How does a binder grip a surface that is both greasy and positively charged? This site on the HTH-type transcriptional regulator MalT from Thiospirochaeta perfilievii sets a tyrosine and a phenylalanine among lysines, an arginine and several polar side chains. Covering the rings pushes water away from their neighbours, which then need new partners.

The target sequence: MILSAISDKKYKLIREYNLSIREVEIVELIVNGLSNNEIGSHLMISTSTVKKHVYNIFTKLNVGSRAQLILQVNRT

The starting binder, a 120-residue nanobody: EVQLVESGGGLVQAGGSLRLSCAASGFTFSDNIMTWYRQAPGKEREWVAAIDTDGDTDYADSVKGRFTISRDNSKNTVYLQMNSLKPEDTAVYYCNVLVRRGGDEYDSYWGQGTQVTVSS

Structure prediction before any mutation:
């Protein structure tokens, strides 16, 4: 049940908002409360690379903050 | 202060082409991702295309191969070339920018939109 709900949300993010698989991973980590530095450590990429992904994600979802992103994702 | 002004919309027959422009001012154009959205009657606004600061582009699946986003930083202008237009492309097209307010936070700015109507 929980895995099915997570899979449905991931699928909607890709289909409805044109997120890449990498962008969905970053969204999931943001929703789980990781900072950009922590996301970089988790994915083994630089903080600056994470920031670029976050900006791209924000443009696709048309949100201006992590708080707005979390609210948008929870509504999806 | 931030202003986005779309132009180039109109009535066109299916299979035709239009080129939209968005003139921008009030921010450092070359530092920002520029984005096109559209909104058809009775539908939510949907993301169409984006072009980043390095000129890399990304498109919604529904427009890939038909639409081309481009930018001219010397004119502070972003373009959307729309080819092989379909009635489903009928919408108000909006230019959008997220401008950094501070930290990792952004303010969103929209133009007034330009109407594109594709007749069958």
């Amino acid at each position: 049940m929980i895995l099915s709900a997570i899979s449905d949300k991931k699928y909607k993010l890709i289909r409805e908002y044109n997120l890449s698989i990498r962008e969905v991973e970053i969204v999931e980590l943001i929703v789980n409360g990781l900072s950009n530095n922590e996301i970089g450590s988790h994915l083994m990429i630089s903080t600056s690379t994470v920031k670029k992904h976050v900006y791209n994600i924000f443009t696709k979802l048309n949100v201006g903050s992590r708080a707005q992103l979390i609210l948008q994702v929870n509504r999806t | 202060e931030v202003q986005l002004v779309e132009s180039g919309g109109g009535l066109v027959q299916a299979g035709g082409s239009l080129r939209l422009s968005c003139a921008a001012s009030g921010f450092t154009f070359s530092d920002n991702i520029m984005t096109w959205y559209r909104q058809a009657p009775g539908k939510e606004r949907e993301w169409v295309a984006a072009i980043d600061t390095d000129g890399d582009t990304d498109y919604a699946d529904s427009v890939k191969g038909r639409f081309t986003i481009s930018r001219d930083n010397s004119k502070n202008t972003v373009y959307l070339q729309m080819n092989s237009l379909k009635p489903e492309d009928t919408a108000v097209y909006y230019c959008n920018v997220l401008v950094r307010r501070g930290g990792d936070e952004y303010d969103s700015y929209w133009g007034q939109g330009t109407q594109v109507t594709v007749s069958s």

Every structure here is a model, and every verdict on binding comes from a computed rating of the interface, not a measurement. Residues are numbered sequentially along each chain, not by an antibody scheme. At each step, a script mutates the best nanobody so far, called the template.

Q: What does T35->Y do in CDR1?

A: Predicted binding is far weaker, and the template stays. T35 only grazes the target's T59, and with tyrosine there the nanobody cannot be placed reliably. A large ring may not fit where the small threonine sits.

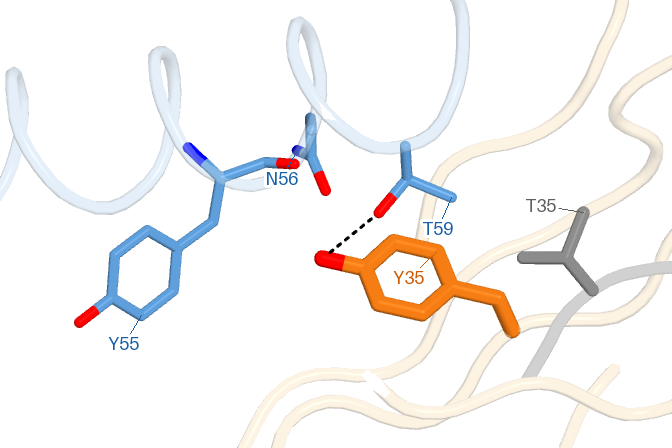
T35->Y near the target's Y55, N56 and T59, with the old side chain gray, the new one orange and target residues blue. Each close-up shows one of several predicted models, with close polar atoms joined by dashes; the text follows the consensus of the predictions, so the two can differ.

Q: How does G103->D in CDR3 fare?

A: It ranks higher and becomes the template. Glycine has no lasting contact, whereas aspartate forms a salt bridge with the target's K51. Next door, the binder's D104 now rests against the target's F58 and R66 and pairs with the arginine's charge. The added acid probably helps settle this stretch of loop against the basic side chains.

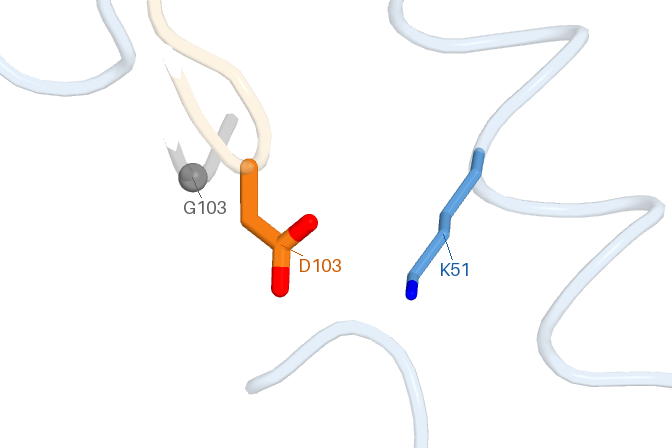
G103->D beside the target's K51.

Q: What about D52->E in CDR2 with Y106->D in CDR3?

A: The pair scores far below the template and is dropped. The binder's D52 has no steady partner, but Y106 lies against the target's Y55 and F58 while its backbone hydrogen-bonds to that of the target's G64. No dependable complex emerges, plausibly because a short, charged side chain is a poor cover for those rings.

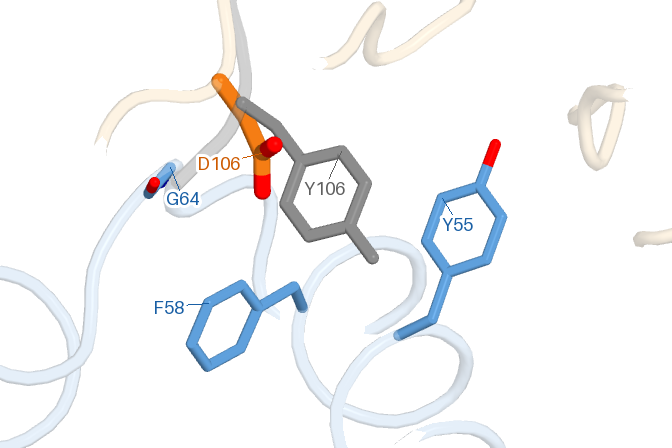
Y106->D laid onto the earlier design's pose, with the target's Y55, F58 and G64.

Q: What happens with Y59->S in CDR2, plus D104->Q and Y106->E in CDR3?

A: The predicted effect is strongly negative, so none is kept. In the template, Y59 only brushes the target's N18. D104 does much more, hydrogen-bonding to the target's N36, nestling against V54, F58 and R66, and pairing with R66's charge. The variant gives up both that acid and the Y106 ring, and either loss could explain its uncertain placement.

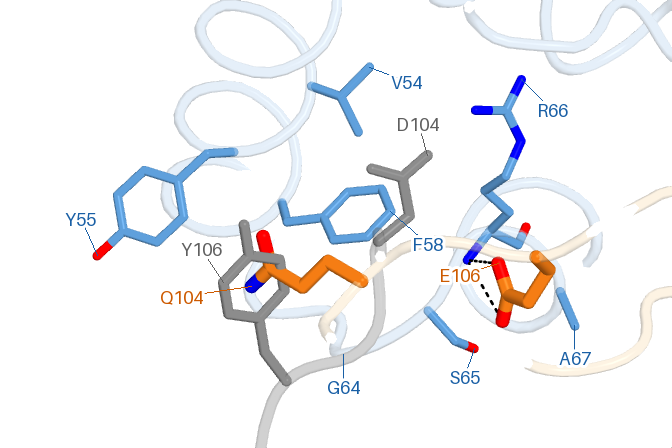
D104->Q and Y106->E among the target's V54, Y55, F58, G64 and R66.

Q: What does D58->W do in CDR2?

A: It ranks far lower and is set aside. The binder's D58 forms a salt bridge with the target's K60, though it also sits near the like-charged E23. Tryptophan removes the charge and adds bulk, a trade this template apparently cannot absorb. The model is too unsure to show why.

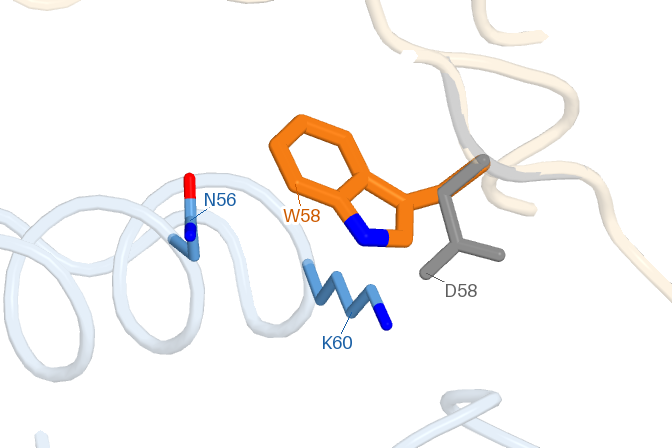
D58->W overlaid on the earlier pose, near the target's N56 and K60.

Q: How do I33->V, Y59->T and Y106->T, one in each CDR, fare together?

A: Predicted binding is much weaker, leaving the template unchanged. I33 lies across the target's Y55, N56 and T59, with a backbone hydrogen bond to Y55. All three side chains shrink, and the nanobody finds no convincing position. Thinner cover over the target's rings is a likely cause.

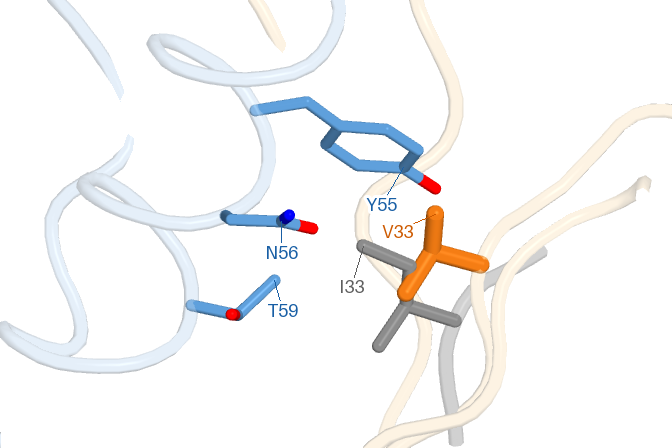
I33->V beside the target's Y55, N56 and T59.

Q: What follows from I33->T in CDR1 with N96->D and D104->G in CDR3?

A: This variant scores far below the template and is discarded. Threonine offers less nonpolar surface, the binder's position 96 gains a charge where it skims the target's N62, and glycine deletes the side chain that pairs with the target's R66. With no trustworthy complex, these effects cannot be separated.

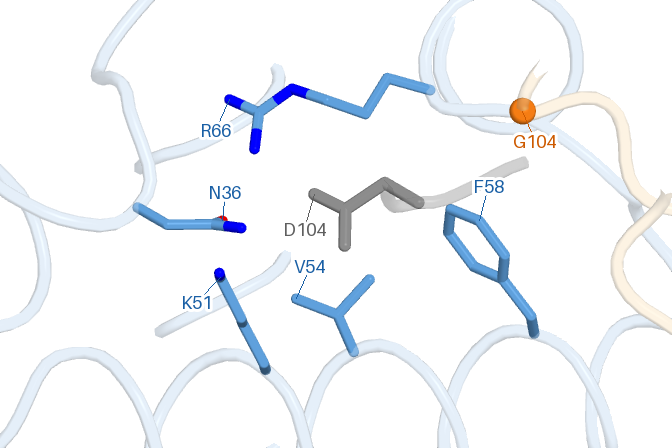
D104->G on the earlier pose, with the target's N36, K51, V54, F58 and R66.

Q: What about I33->W in CDR1 with L98->Y and E105->L in CDR3?

A: The design ranks lower, so the template holds. W33 reaches the target's K52 but leaves T59. Y98 keeps leucine's contacts with the target's Y55, F58 and T59 and adds hydrogen bonds to N62 and the V63 backbone, while the binder's L105 stays peripheral. Further hydrogen bonds form elsewhere, but the binder's N32 loses its bond to the target's Y55, and framework W110 leaves the target's N62. The bigger rings may shift the fit, buying new contacts at the expense of old ones.

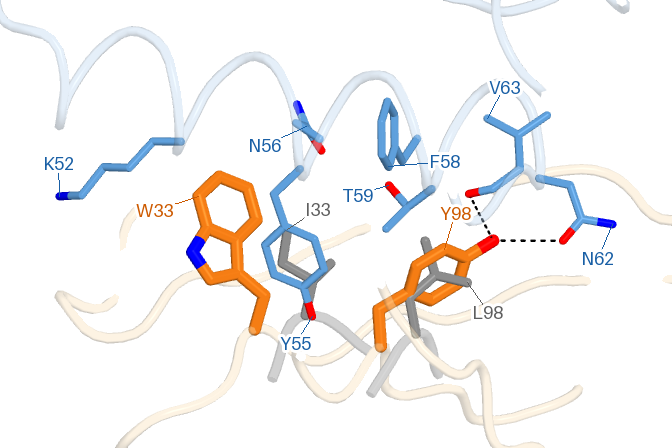
L98->Y and I33->W against the target's K52, Y55, N56, F58, T59, N62 and V63.

Q: What about I33->N in CDR1 with S108->L in CDR3?

A: Predicted binding is stronger, and both mutations enter the template. N33 keeps the packing and backbone hydrogen bond with the target's Y55, and its amide now hydrogen-bonds to the target's N56. L108 trades serine's hydrogen bond to the target's N62 for packing against N62 and V63. Either change could supply the gain.

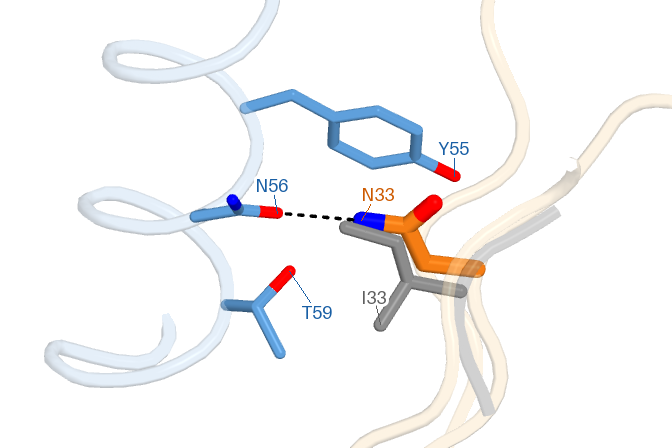
I33->N with the target's Y55, N56 and T59.

Q: How does N33->Q combine with Y106->T?

A: The combination ranks far lower and is not kept. Glutamine carries the same amide one carbon farther out, which might spoil the bond to the target's N56, and threonine has no ring to lay on the target's Y55 and F58. Both readings are tentative, since the binding mode is unresolved.

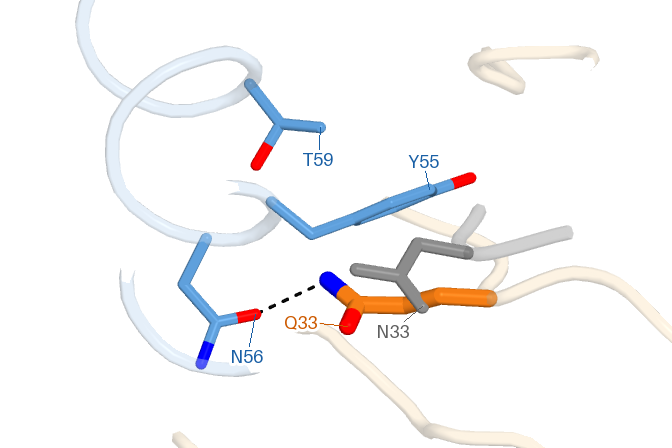
N33->Q near the target's Y55, N56 and T59.

Q: What do A50->I and D54->P do in CDR2?

A: Their predicted effect is negative, and the template stays. I50 presses on the target's T59, which alanine hardly reaches, but proline gives up D54's salt bridge to the target's K52. The binder's N32 and N33 also lose hydrogen bonds to the target's Y55 and N56, respectively. The extra packing seems not to repay these polar losses.

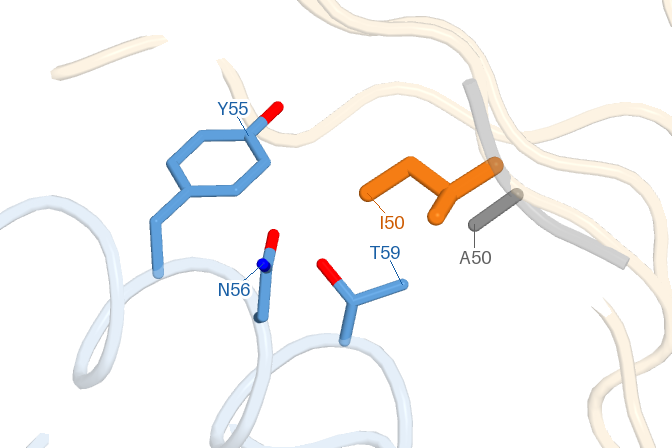
A50->I beside the target's Y55, N56 and T59.

Q: And D54->E together with D103->W?

A: Predicted binding is far weaker, so neither carries forward. These aspartates pair with the target's K52 and K51, respectively. Glutamate keeps the charge but changes its reach, while tryptophan removes it altogether. The model settles on no clear arrangement, perhaps because the lysine pairing is disturbed.

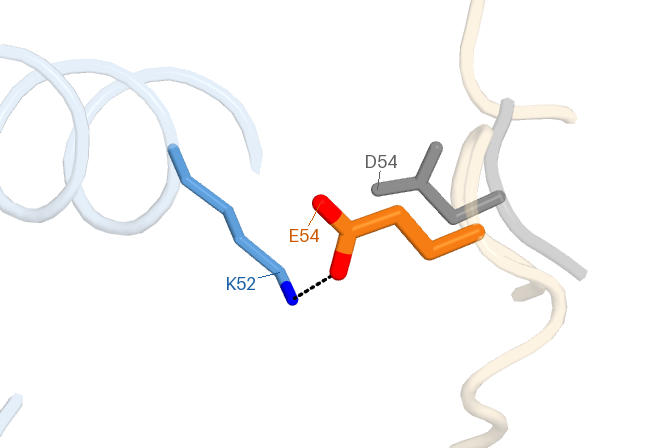
D54->E next to the target's K52.

Q: Where do N33->S, N96->D and Y106->M leave the design?

A: It scores far below the template and is dropped. In the template, N33 hydrogen-bonds to the target's N56, and N96 to the target's N62. Serine is shorter, aspartate lacks the amide's donor group, and methionine replaces a flat ring with a flexible chain. Any of these might be why no credible complex forms.

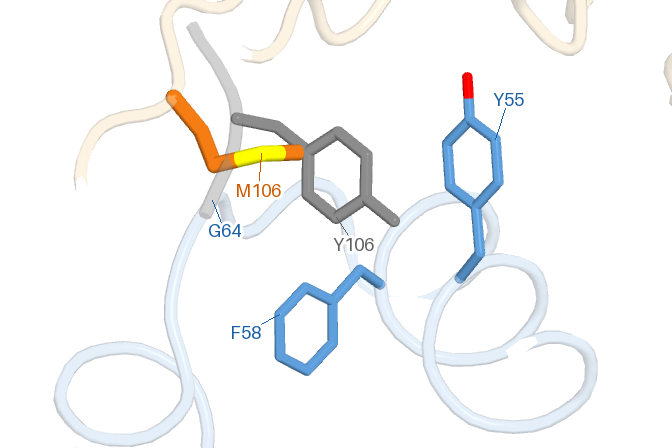
Y106->M superimposed on the earlier pose, with the target's Y55, F58 and G64.

Q: What is the effect of D54->Y, L98->S and Y106->M?

A: The predicted effect is sharply negative, and the template is retained. Tyrosine removes the charge facing the target's K52, while the other mutations alter side chains that cover the target's Y55 and F58. The variant's position is uncertain, but both charge pairing and packing probably suffer.

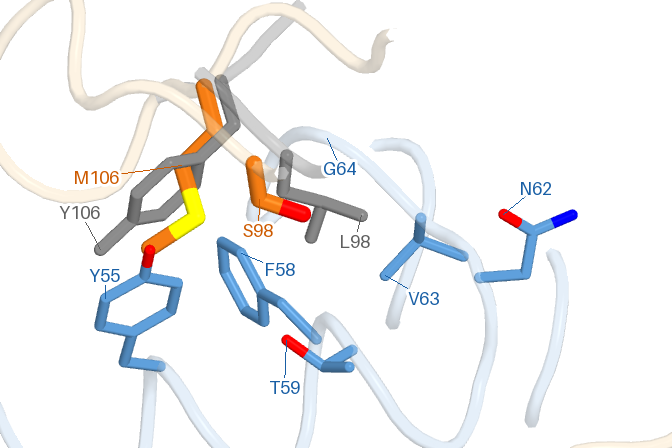
Y106->M and L98->S near the target's Y55, F58, T59, N62, V63 and G64.

Q: What is the effect of D58->W in CDR2 with E105->D and L108->P in CDR3?

A: This design scores above the template and replaces it. W58 lies against the target's N56 and K60, giving up the salt bridge but also ending the like-charge encounter with the target's E23. D105 still just skims the target's G64, and P108 loses leucine's contacts. The binder's N33 gains packing and a hydrogen bond with the target's T59, and its D52 bonds to the target's N56, while the binder's T35, Y37 and W47 lose contacts.

D58->W alone ranks far lower on an earlier template, so context matters. Proline might reshape CDR3, or N33 might help accommodate the ring, but no variant isolates the cause.

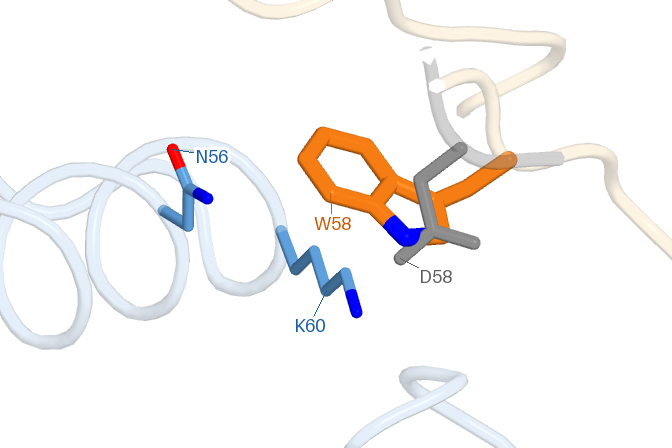
D58->W with the target's N56 and K60.

Q: How do D31->T in CDR1 and L98->F and Y106->S in CDR3 fare?

A: They rank far lower and are left behind. D31 is marginal, just reaching the target's Y55, whereas L98 and Y106 both lean on the target's F58. No reliable binding mode appears, suggesting that a new ring at 98 does not make up for the one lost at 106.

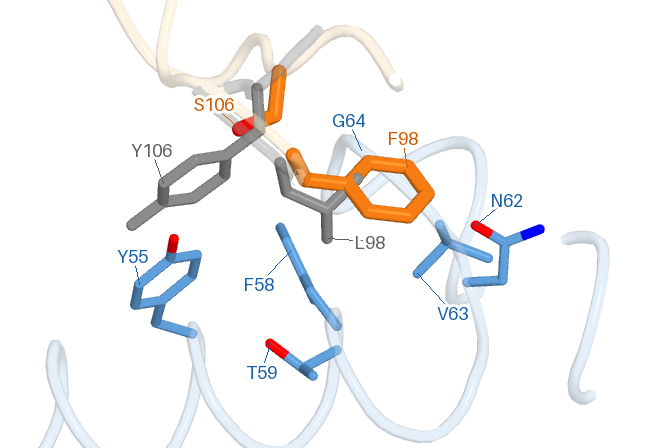
L98->F and Y106->S on the earlier pose, near the target's Y55, F58, T59, N62, V63 and G64.

Q: What does Y106->S do by itself?

A: Predicted binding is far weaker, and tyrosine stays. Serine could in principle keep the backbone hydrogen bond to the target's G64, yet the nanobody loses any well-defined placement. This single mutation points to the tyrosine's packing against the target's Y55 and F58 as the important feature, consistent with every other replacement tried here.

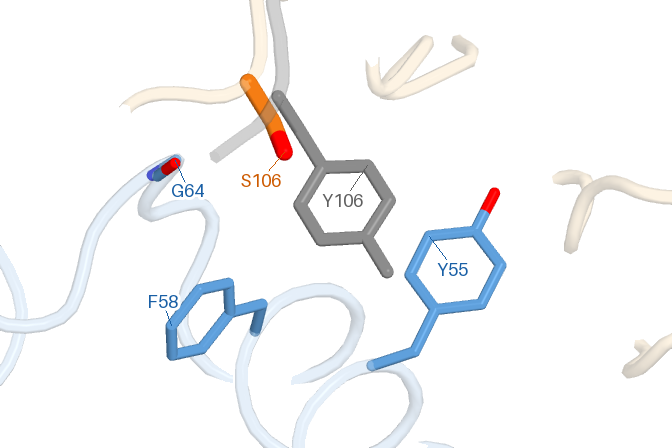
Y106->S laid onto the earlier pose, beside the target's Y55, F58 and G64.

Q: What comes of N32->R, A50->V and D103->M, spread over the three CDRs?

A: The variant scores far below the template and is rejected. N32 hydrogen-bonds to the target's Y55, A50 sits at the fringe of the target's T59, and D103 pairs with the target's K51. Adding a positive charge and removing a negative one plausibly suits this basic surface poorly, though the model offers no firm geometry.

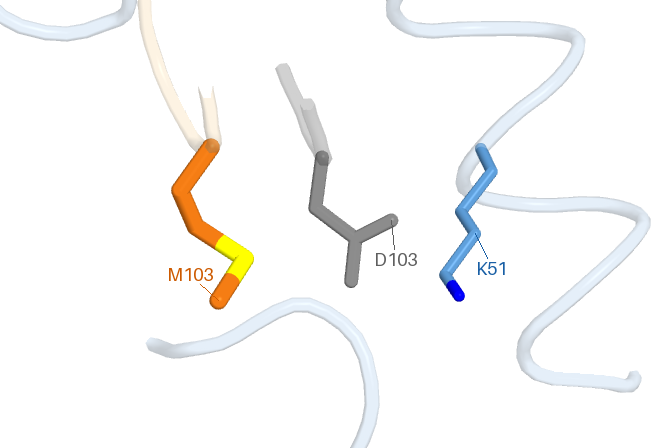
D103->M overlaid on the earlier pose, with the target's K51.

Q: What about L98->W with D104->N in CDR3?

A: The predicted effect is strongly negative, so the template stands. W98 keeps the backbone bond to the target's Y55 but moves from F58 toward N62, V63 and G64. Neutral N104 only brushes the target's N36, F58 and R66, and the binder's D103 loses its salt bridge to the target's K51. Added bulk, lost charge or both appear to loosen the loop's seating.

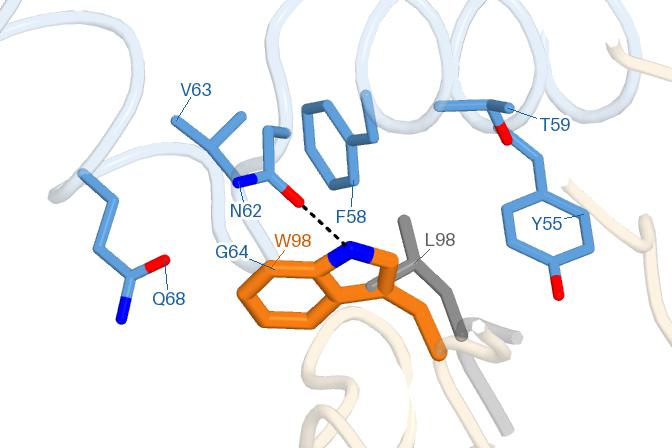
L98->W among the target's Y55, F58, N62, V63 and G64.

The best design overall carries I33->N, D58->W, G103->D, E105->D and S108->P. It ranks far higher than the start, and its predicted interface is moderately confident.

Its sequence: EVQLVESGGGLVQAGGSLRLSCAASGFTFSDNNMTWYRQAPGKEREWVAAIDTDGDTWYADSVKGRFTISRDNSKNTVYLQMNSLKPEDTAVYYCNVLVRRGDDDYDPYWGQGTQVTVSS

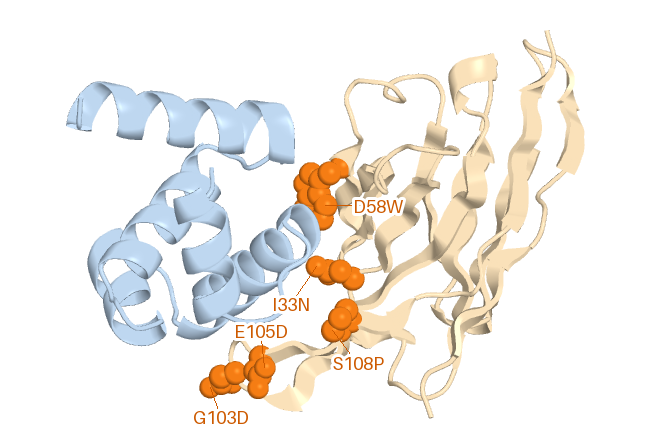
The whole final complex, with the target pale blue, the binder pale orange and side chains that differ from the start as orange spheres.

For this target, the predictions favor a binder that covers the exposed rings and places acids beside the surrounding positive charges. The binder's Y106 supplies an aromatic face for the target's Y55 and F58, with the medium-sized, nonpolar L98 alongside. Aspartates at binder positions 103 and 104 meet the target's K51 and R66, and those at 52 and 54 meet its K52. Single mutations support Y106 and D103 directly, while the other preferences rest on contacts and combined changes.

In CDR1, the models favor short amides, with N32 bonding to the target's Y55 and N33 to its N56 and T59. Tryptophan at binder position 58 is favored only in company with other mutations. The predictions argue against removing the ring at 106, neutralizing the acids at 54, 103 or 104, and putting large rings at 35 or 98, even where a bigger side chain makes new contacts.